# Changing a nanobody against a HEPN domain-containing protein

Target, a HEPN domain-containing protein: MPNSTDHLRYAEKHESFSNYLITQNIYLGWAITGLFYAAIHYIEAFLATVNIHSSQHRTRDSIIAENENLREVFLDFQELKNDSTQARYYGSEFTSDIVQERLENLQSLKSHILSLTK

Starting nanobody, numbered sequentially along its chain: QVQLVESGGGLVQAGGSLRLSCAASGRGASSADMGWFRQAPGKERESVAAIQWIGGITHYADSVKGRFTISRDNSKNTVYLQMNSLKPEDTAVYYCAAFAFDEDEDEELFEYWGQGTQVTVSS

Predicted complex (target, then binder):
């Protein structure tokens, strides 16, 4: 089971690769997907510190929405998830403006998570 | 796990053509977004072309637009890069890449890379 430090490392890896893809400008759906997976790992890094685990009966979405420390990033998380779903399952294309908005969603979520895991 | 095998590299004179192939196999290969990157000596790896698995939408780096064409044969899980009007600055190791995701237990995103195939364009 990855611990909090492992999740932070995974989040930084995905974030870094997405930033690289954004500079290349032709892999924007992959970039948004990587931003979403970075957000997953930032959330899981916090959950690991408090021994909360997602499951079929208590999904990550419900945990974020209901947890007093996480609910304020729920909208950021959902916007990343929705666009990643569009990229992965529906082949949607994204403009650089949309990608910039998703970057801001991730940075806001990351900043909040890091304030909780200190 | 996706495995990628490139072929088709070689030596060609400027103005010539080459066709690279990337055969993908393994779990998730048929639903992976794929593309090509290249790395010239002393330079950072750069993107060349991408093709989405849904809809077959393609994207190209500005430096290759109009000269290179990416395509995908879904029956063979193989991606091709047709390179025309080759220039000495196209000389590089070309890498196939695939992005796959696992919806099962881990919900993970995986980045797979081929071993690379050398393309050398002589003047």
């Amino acid at each position: 089971m990855p611990n909090s430090t492992d999740h932070l490392r995974y989040a930084e890896k995905h974030e870094s690769f997405s930033n690289y893809l954004i500079t290349q400008n032709i892999y924007l759906g992959w970039a948004i997907t990587g931003l979403f997976y970075a957000a997953i790992h930032y959330i899981e890094a916090f959950l690991a510190t408090v021994n909360i685990h997602s499951s079929q009966h208590r999904t990550r979405d419900s945990i974020i929405a209901e947890n007093e420390n996480l609910r304020e990033v729920f909208l950021d998380f959902q916007e990343l998830k929705n666009d990643s779903t569009q990229a992965r399952y529906y082949g949607s294309e994204f403009t650089s403006d949309i990608v910039q908005e998703r970057l801001e969603n991730l940075q806001s979520l990351k900043s909040h998570i890091l304030s909780l895991t200190k | 796990q996706v495995q990628l095998v490139e072929s088709g590299g070689g030596l060609v004179q400027a103005g010539g053509s080459l066709r690279l192939s990337c055969a993908a196999s393994g779990r998730g290969a048929s639903s992976a977004d794929m593309g090509w990157f290249r790395q010239a000596p002393g330079k950072e790896r750069e993107s060349v072309a991408a093709i989405q698995w849904i809809g077959g939408i393609t994207h190209y780096a500005d430096s290759v637009k109009g000269r290179f064409t990416i395509s995908r044969d879904n029956s063979k899980n193989t991606v091709y890069l047709q390179m025309n009007s080759l220039k000495p600055e196209d000389t590089a190791v070309y890498y196939c890449a695939a992005f796959a995701f696992d919806e099962d237990e881990d919900e993970e995103l995986f980045e797979y890379w081929g071993q690379g195939t050398q393309v050398t364009v002589s003047s």

All structures and binding outcomes here are computer predictions, not measurements.

## Variant 1

Is this binder improved by changing Gln52 to Thr, Phe101 to Tyr and Glu111 to Gln?

It appears not; predicted binding worsens greatly, and the starting design remains the parent. In its CDR3, Phe101 rests against target Arg88 and Tyr89, and Glu111 against Phe17, while Gln52 in CDR2 only grazes the target. The variant cannot be placed reliably, so no contacts explain the loss.

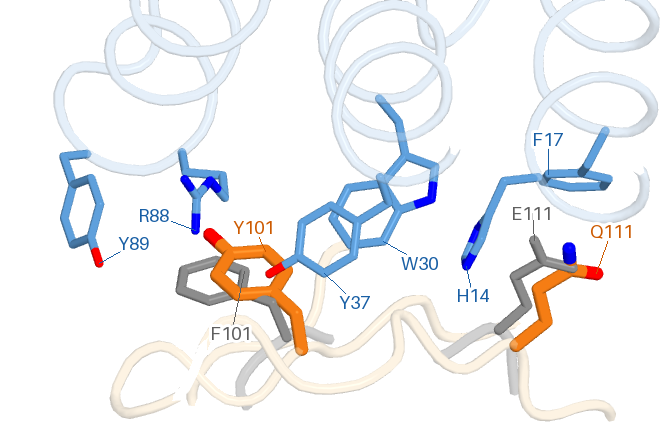
Phe101 to Tyr and Glu111 to Gln, with old side chains gray, new ones orange, and target residues including Phe17, Arg88 and Tyr89 blue. These views use one predicted model apiece and draw its polar contacts as dashes; the text counts only contacts that most of the models share.

## Variant 2

With Phe101 to Val, Glu107 to Pro and Leu109 to Phe, is binding tightened or loosened?

Tightened, by the look of the prediction, and this becomes the parent. In CDR3, Val101 keeps target Arg88 and trades Tyr89 for Tyr37. Pro107 gives up a salt bridge with target Arg60 to lie against His57. Phe109 adds target Gly34 to the leucine's His14, Thr33 and Tyr37, perhaps filling this helical surface better. Binder Glu103 and Asp106 also gain hydrogen bonds. No single change can take the credit.

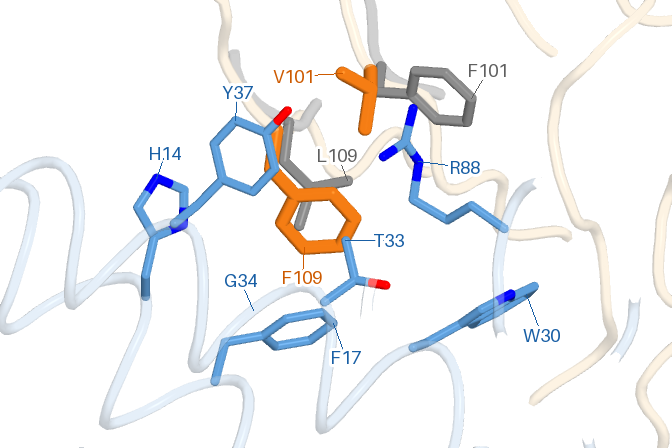
Leu109 to Phe and Phe101 to Val, with target His14, Gly34, Tyr37 and Arg88.

## Variant 3

Is there any binding penalty from Phe99 to Val, Pro107 to Ala and Glu111 to Phe?

Yes, a large predicted penalty. Phe99 in CDR3 meets target Phe17, Tyr27 and Trp30, whereas valine reaches only Trp30. Ala107 scarcely reaches target His57, and Phe111 stays against Phe17. Lost aromatic packing is a plausible cause, though it is not isolated.

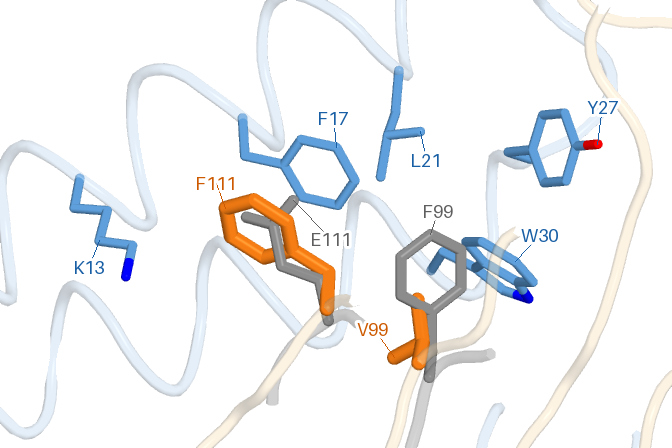
Phe99 to Val and Glu111 to Phe, with target Phe17, Tyr27 and Trp30.

## Variant 4

Are Ala50 to Phe, Gln52 to His and Pro107 to Thr together positive, negative or null for affinity?

Negative, the model predicts. In CDR2, Phe50 adds target Trp30 to Tyr27, and His52 hydrogen-bonds to the target's Ala87 backbone. Thr107 leaves target His57 for Ile40. Binder Asp106 gains a salt bridge with target Arg60, but CDR3's hydrogen bonds to target His53, Ser55 and His57 disappear, which may outweigh the gains.

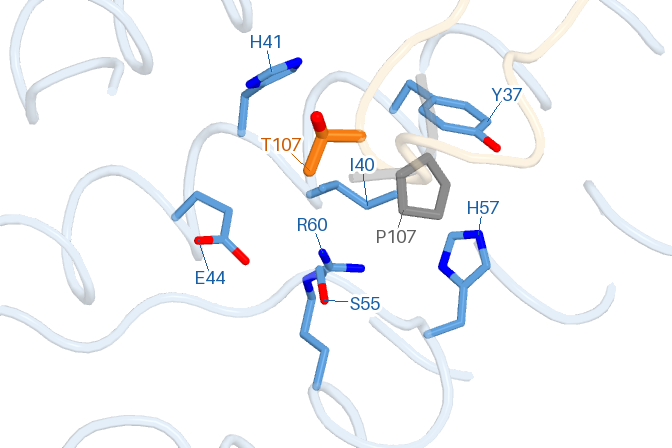
Pro107 to Thr, with target Ile40, Ser55, His57 and Arg60.

## Variant 5

Is the binder improved by Asp106 to Leu?

It appears not; computed binding worsens. Asp106 hydrogen-bonds to target His53 and pairs backbone to backbone with Ser55. Leucine loses both bonds and contacts target His7 instead. A short polar side chain probably helps hold this stretch of CDR3 in place.

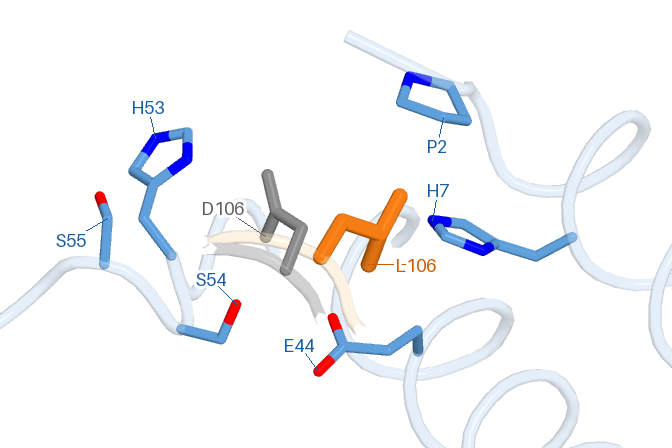
Asp106 to Leu, with target His7, His53 and Ser55.

## Variant 6

Do Asp33 to Ala, Ile57 to Val and Val101 to Ile tighten or loosen binding?

They loosen it sharply in the prediction. In CDR1, Ala33 still touches target Trp30 but cannot make the aspartate's hydrogen bond. Binder position 57 remains peripheral, and Ile101 keeps the valine's partners. The missing bond may matter, as may binder Asp106 losing its hold on target Ser55.

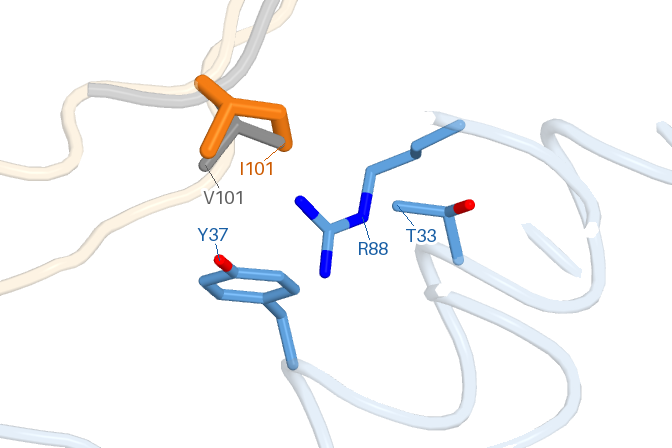
Val101 to Ile, with target Thr33, Tyr37 and Arg88.

## Variant 7

Is there a binding penalty from Val101 to Leu, Pro107 to His and Phe109 to Ser?

Yes, a heavy one is predicted. Ser109 only brushes target His14 and Tyr37, where the ring was seated. Leu101 trades target Arg88 for Thr33, His107 loses target His57, and the nanobody shifts. Removing the large hydrophobic ring may unseat CDR3, though the other changes could contribute.

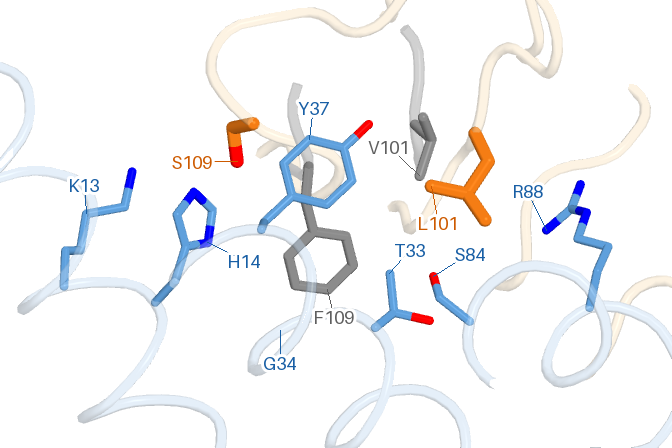
Phe109 to Ser and Val101 to Leu, with target His14, Thr33, Tyr37 and Arg88.

## Variant 8

Does Val101 to Trp rate as positive, negative or null for affinity?

Strongly negative, as modelled. Tryptophan keeps target Arg88 and gains a hydrogen bond to Tyr89, but loses Tyr37, and binder Asp106 no longer nestles against target Ser55. This lone change suggests that so bulky a ring fits the site poorly.

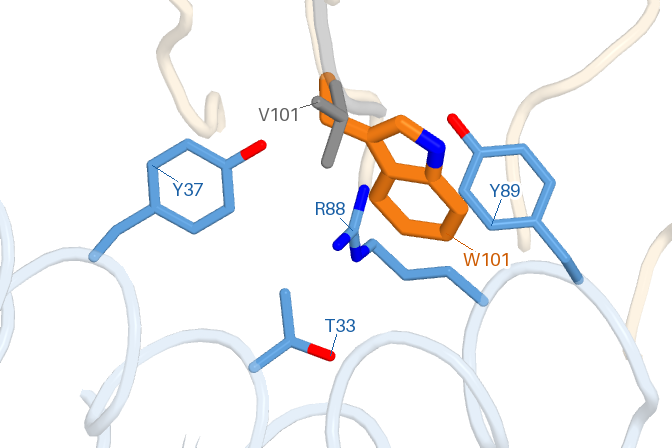
Val101 to Trp, with target Tyr37, Arg88 and Tyr89.

## Variant 9

Do Gln52 to Tyr, Phe99 to Met and Pro107 to Ile improve the binder?

Apparently not; predicted binding is far worse. In the parent, Phe99 lies among target aromatics, Pro107 meets target His57, and Gln52 skims target Gly91. The variant yields no trustworthy bound structure, so the cause stays open.

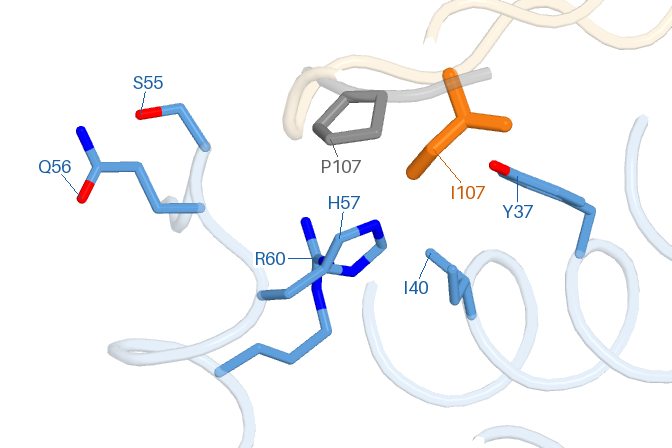
Pro107 to Ile, with target Tyr37, Ile40 and His57.

## Variant 10

With Ile54 to Pro, Phe99 to Tyr and Pro107 to Val, is binding tightened or loosened?

Greatly loosened, going by the model. Pro54 in CDR2 retains target Tyr89. Tyr99 leaves target Tyr27, reaches Thr33 and Gly34, and hydrogen-bonds to His14. Val107 exchanges target His57 for Ile40 and a backbone hydrogen bond to His41. Meanwhile binder Val101 loses target Tyr37 and Arg88, so the new bonds may come at the cost of CDR3's fit.

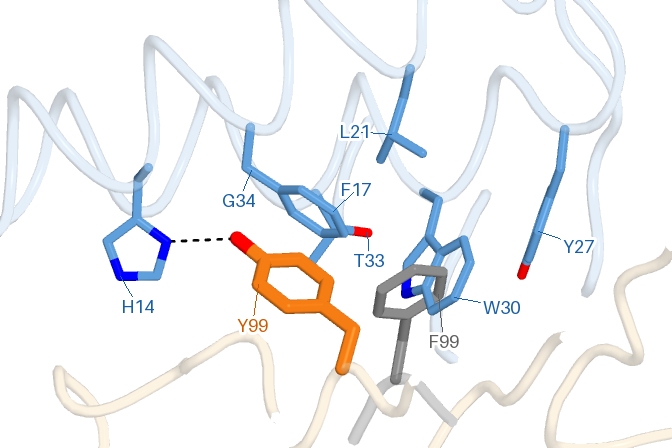
Phe99 to Tyr, with target His14, Phe17, Tyr27 and Trp30.

## Variant 11

Is there any binding penalty from Gly55 to Asn?

None; it is a predicted bonus, and this becomes the parent. The CDR2 glycine has no lasting target contact, and asparagine only grazes target Gly91. Nearby, binder His59 goes from touching target Glu93 to hydrogen-bonding with it. The benefit may be indirect, since Asn55's own contacts hardly explain it.

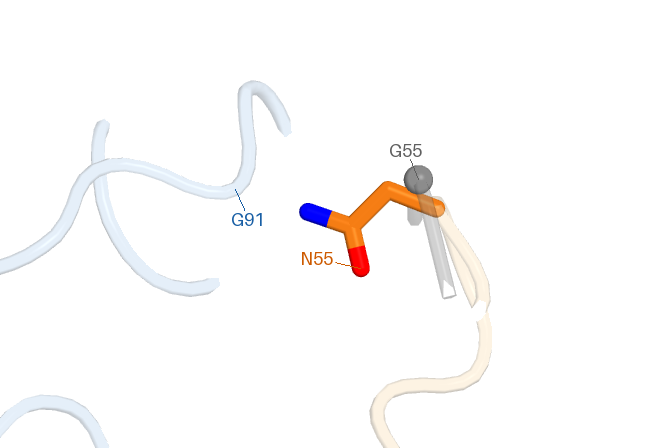
Gly55 to Asn, with target Gly91.

## Variant 12

Is Asp106 to Ile positive, negative or null for affinity?

Negative, by the computed result. Isoleucine forfeits the hydrogen bonds to target His53 and Ser55 for a glancing contact with Pro2. Binder Glu103 also stops packing against target Tyr89. As with leucine, a hydrophobic side chain seems ill suited to this polar loop.

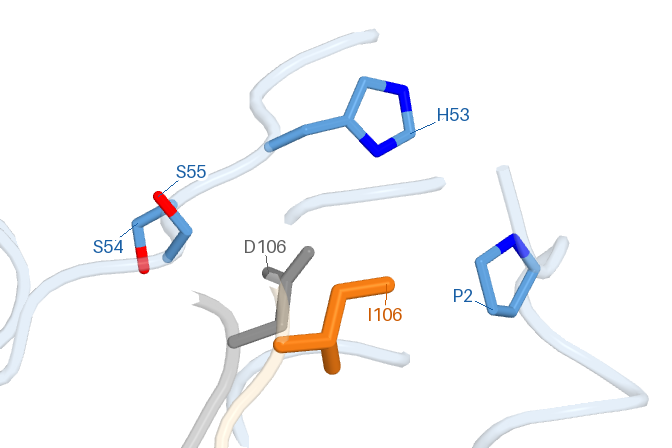
Asp106 to Ile, with target Pro2, His53 and Ser55.

## Variant 13

Is the binder improved by Glu111 to Val?

It appears not; predicted binding is about the same, so the parent keeps Glu111. Both side chains lean on target Phe17, suggesting that this contact does not need the charge. Binder Phe99 picks up target Leu21 without evident benefit.

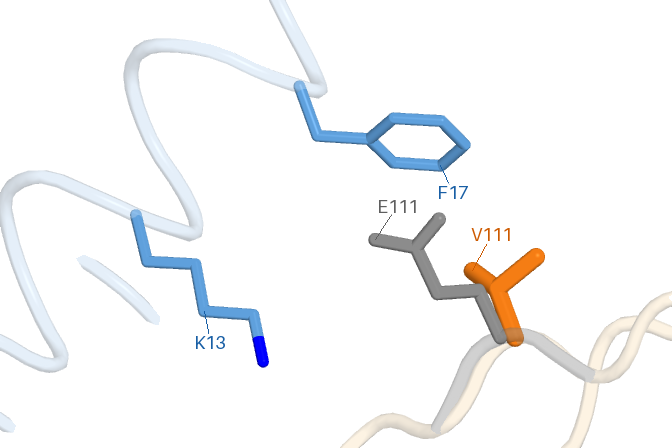
Glu111 to Val, with target Lys13 and Phe17.

## Variant 14

Does Glu103 to Thr tighten or loosen binding?

It loosens it, according to the prediction. Glu103 in CDR3 hydrogen-bonds to target His57 and Tyr89, whereas threonine, probably too short to span them, just skims Tyr89. Binder Asp106 also loses its bond to target His53.

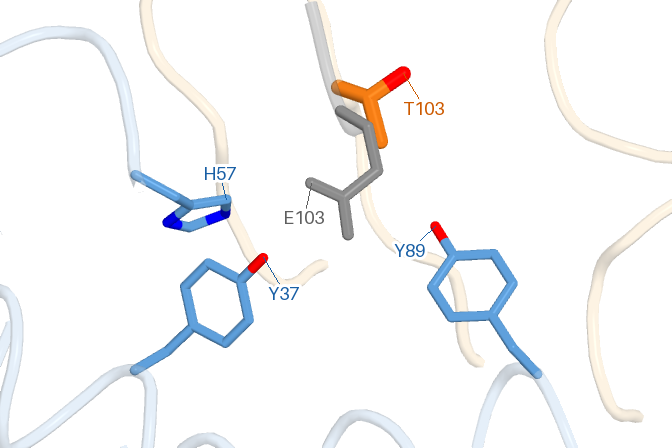
Glu103 to Thr, with target Tyr37, His57 and Tyr89.

## Variant 15

Is there a binding penalty from Pro107 to Tyr, Glu108 to Asp and Phe109 to Arg?

Yes, a severe one is expected. Tyr107 leaves target His57, and the shorter Asp108 loses the glutamate's hydrogen bonds to target His14 and His41. Arg109 finds no steady partner, perhaps because its charge suits the ring's largely aromatic site poorly. The nanobody also shifts, and the changes' effects cannot be separated.

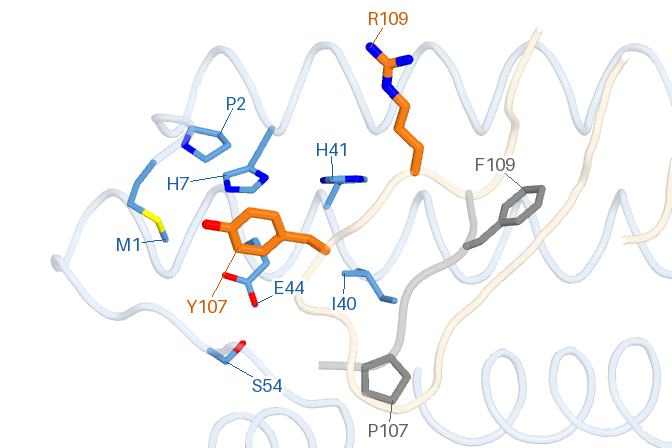
Pro107 to Tyr and Phe109 to Arg, with the old binder overlaid on the new pose and target His7, His41 and Ser54 shown.

## What this target wants

The best design is variant 11: QVQLVESGGGLVQAGGSLRLSCAASGRGASSADMGWFRQAPGKERESVAAIQWINGITHYADSVKGRFTISRDNSKNTVYLQMNSLKPEDTAVYYCAAFAVDEDEDPEFFEYWGQGTQVTVSS

It carries Gly55 to Asn, Phe101 to Val, Glu107 to Pro and Leu109 to Phe, and is predicted to bind far better than the start.

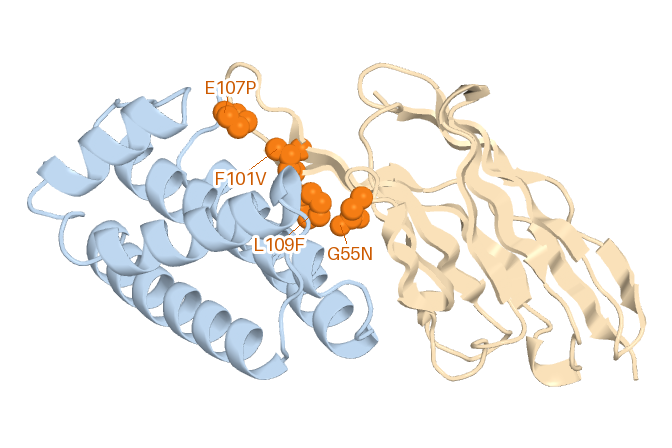
The final complex, with the target pale blue, the binder pale orange and the changed side chains as orange spheres.

The predictions favor a hydrophobic CDR3 core, with phenylalanines at 99 and 109 against target Phe17 and Trp30, a compact valine at 101 between target Tyr37 and Arg88, and proline at 107 on target His57. Support for 99, 107 and 109 comes only from combined changes.

Around that core they favor polar side chains of suitable reach: Glu103 for target His57 and Tyr89, Asp106 for target His53 and Ser55, and, less certainly, Glu108 and Asp33. Binder Asn55 appears to help indirectly, and position 111 accepts glutamate or valine. Framework residues, including Phe37 and Ser47, cover the target from Tyr20 to Tyr27 but are untested.

The predictions argue against tryptophan at 101, aliphatic side chains at 106, a shorter residue at 103 and, tentatively, replacing either phenylalanine. They also caution against gaining a new hydrogen bond at the expense of CDR3's existing contacts.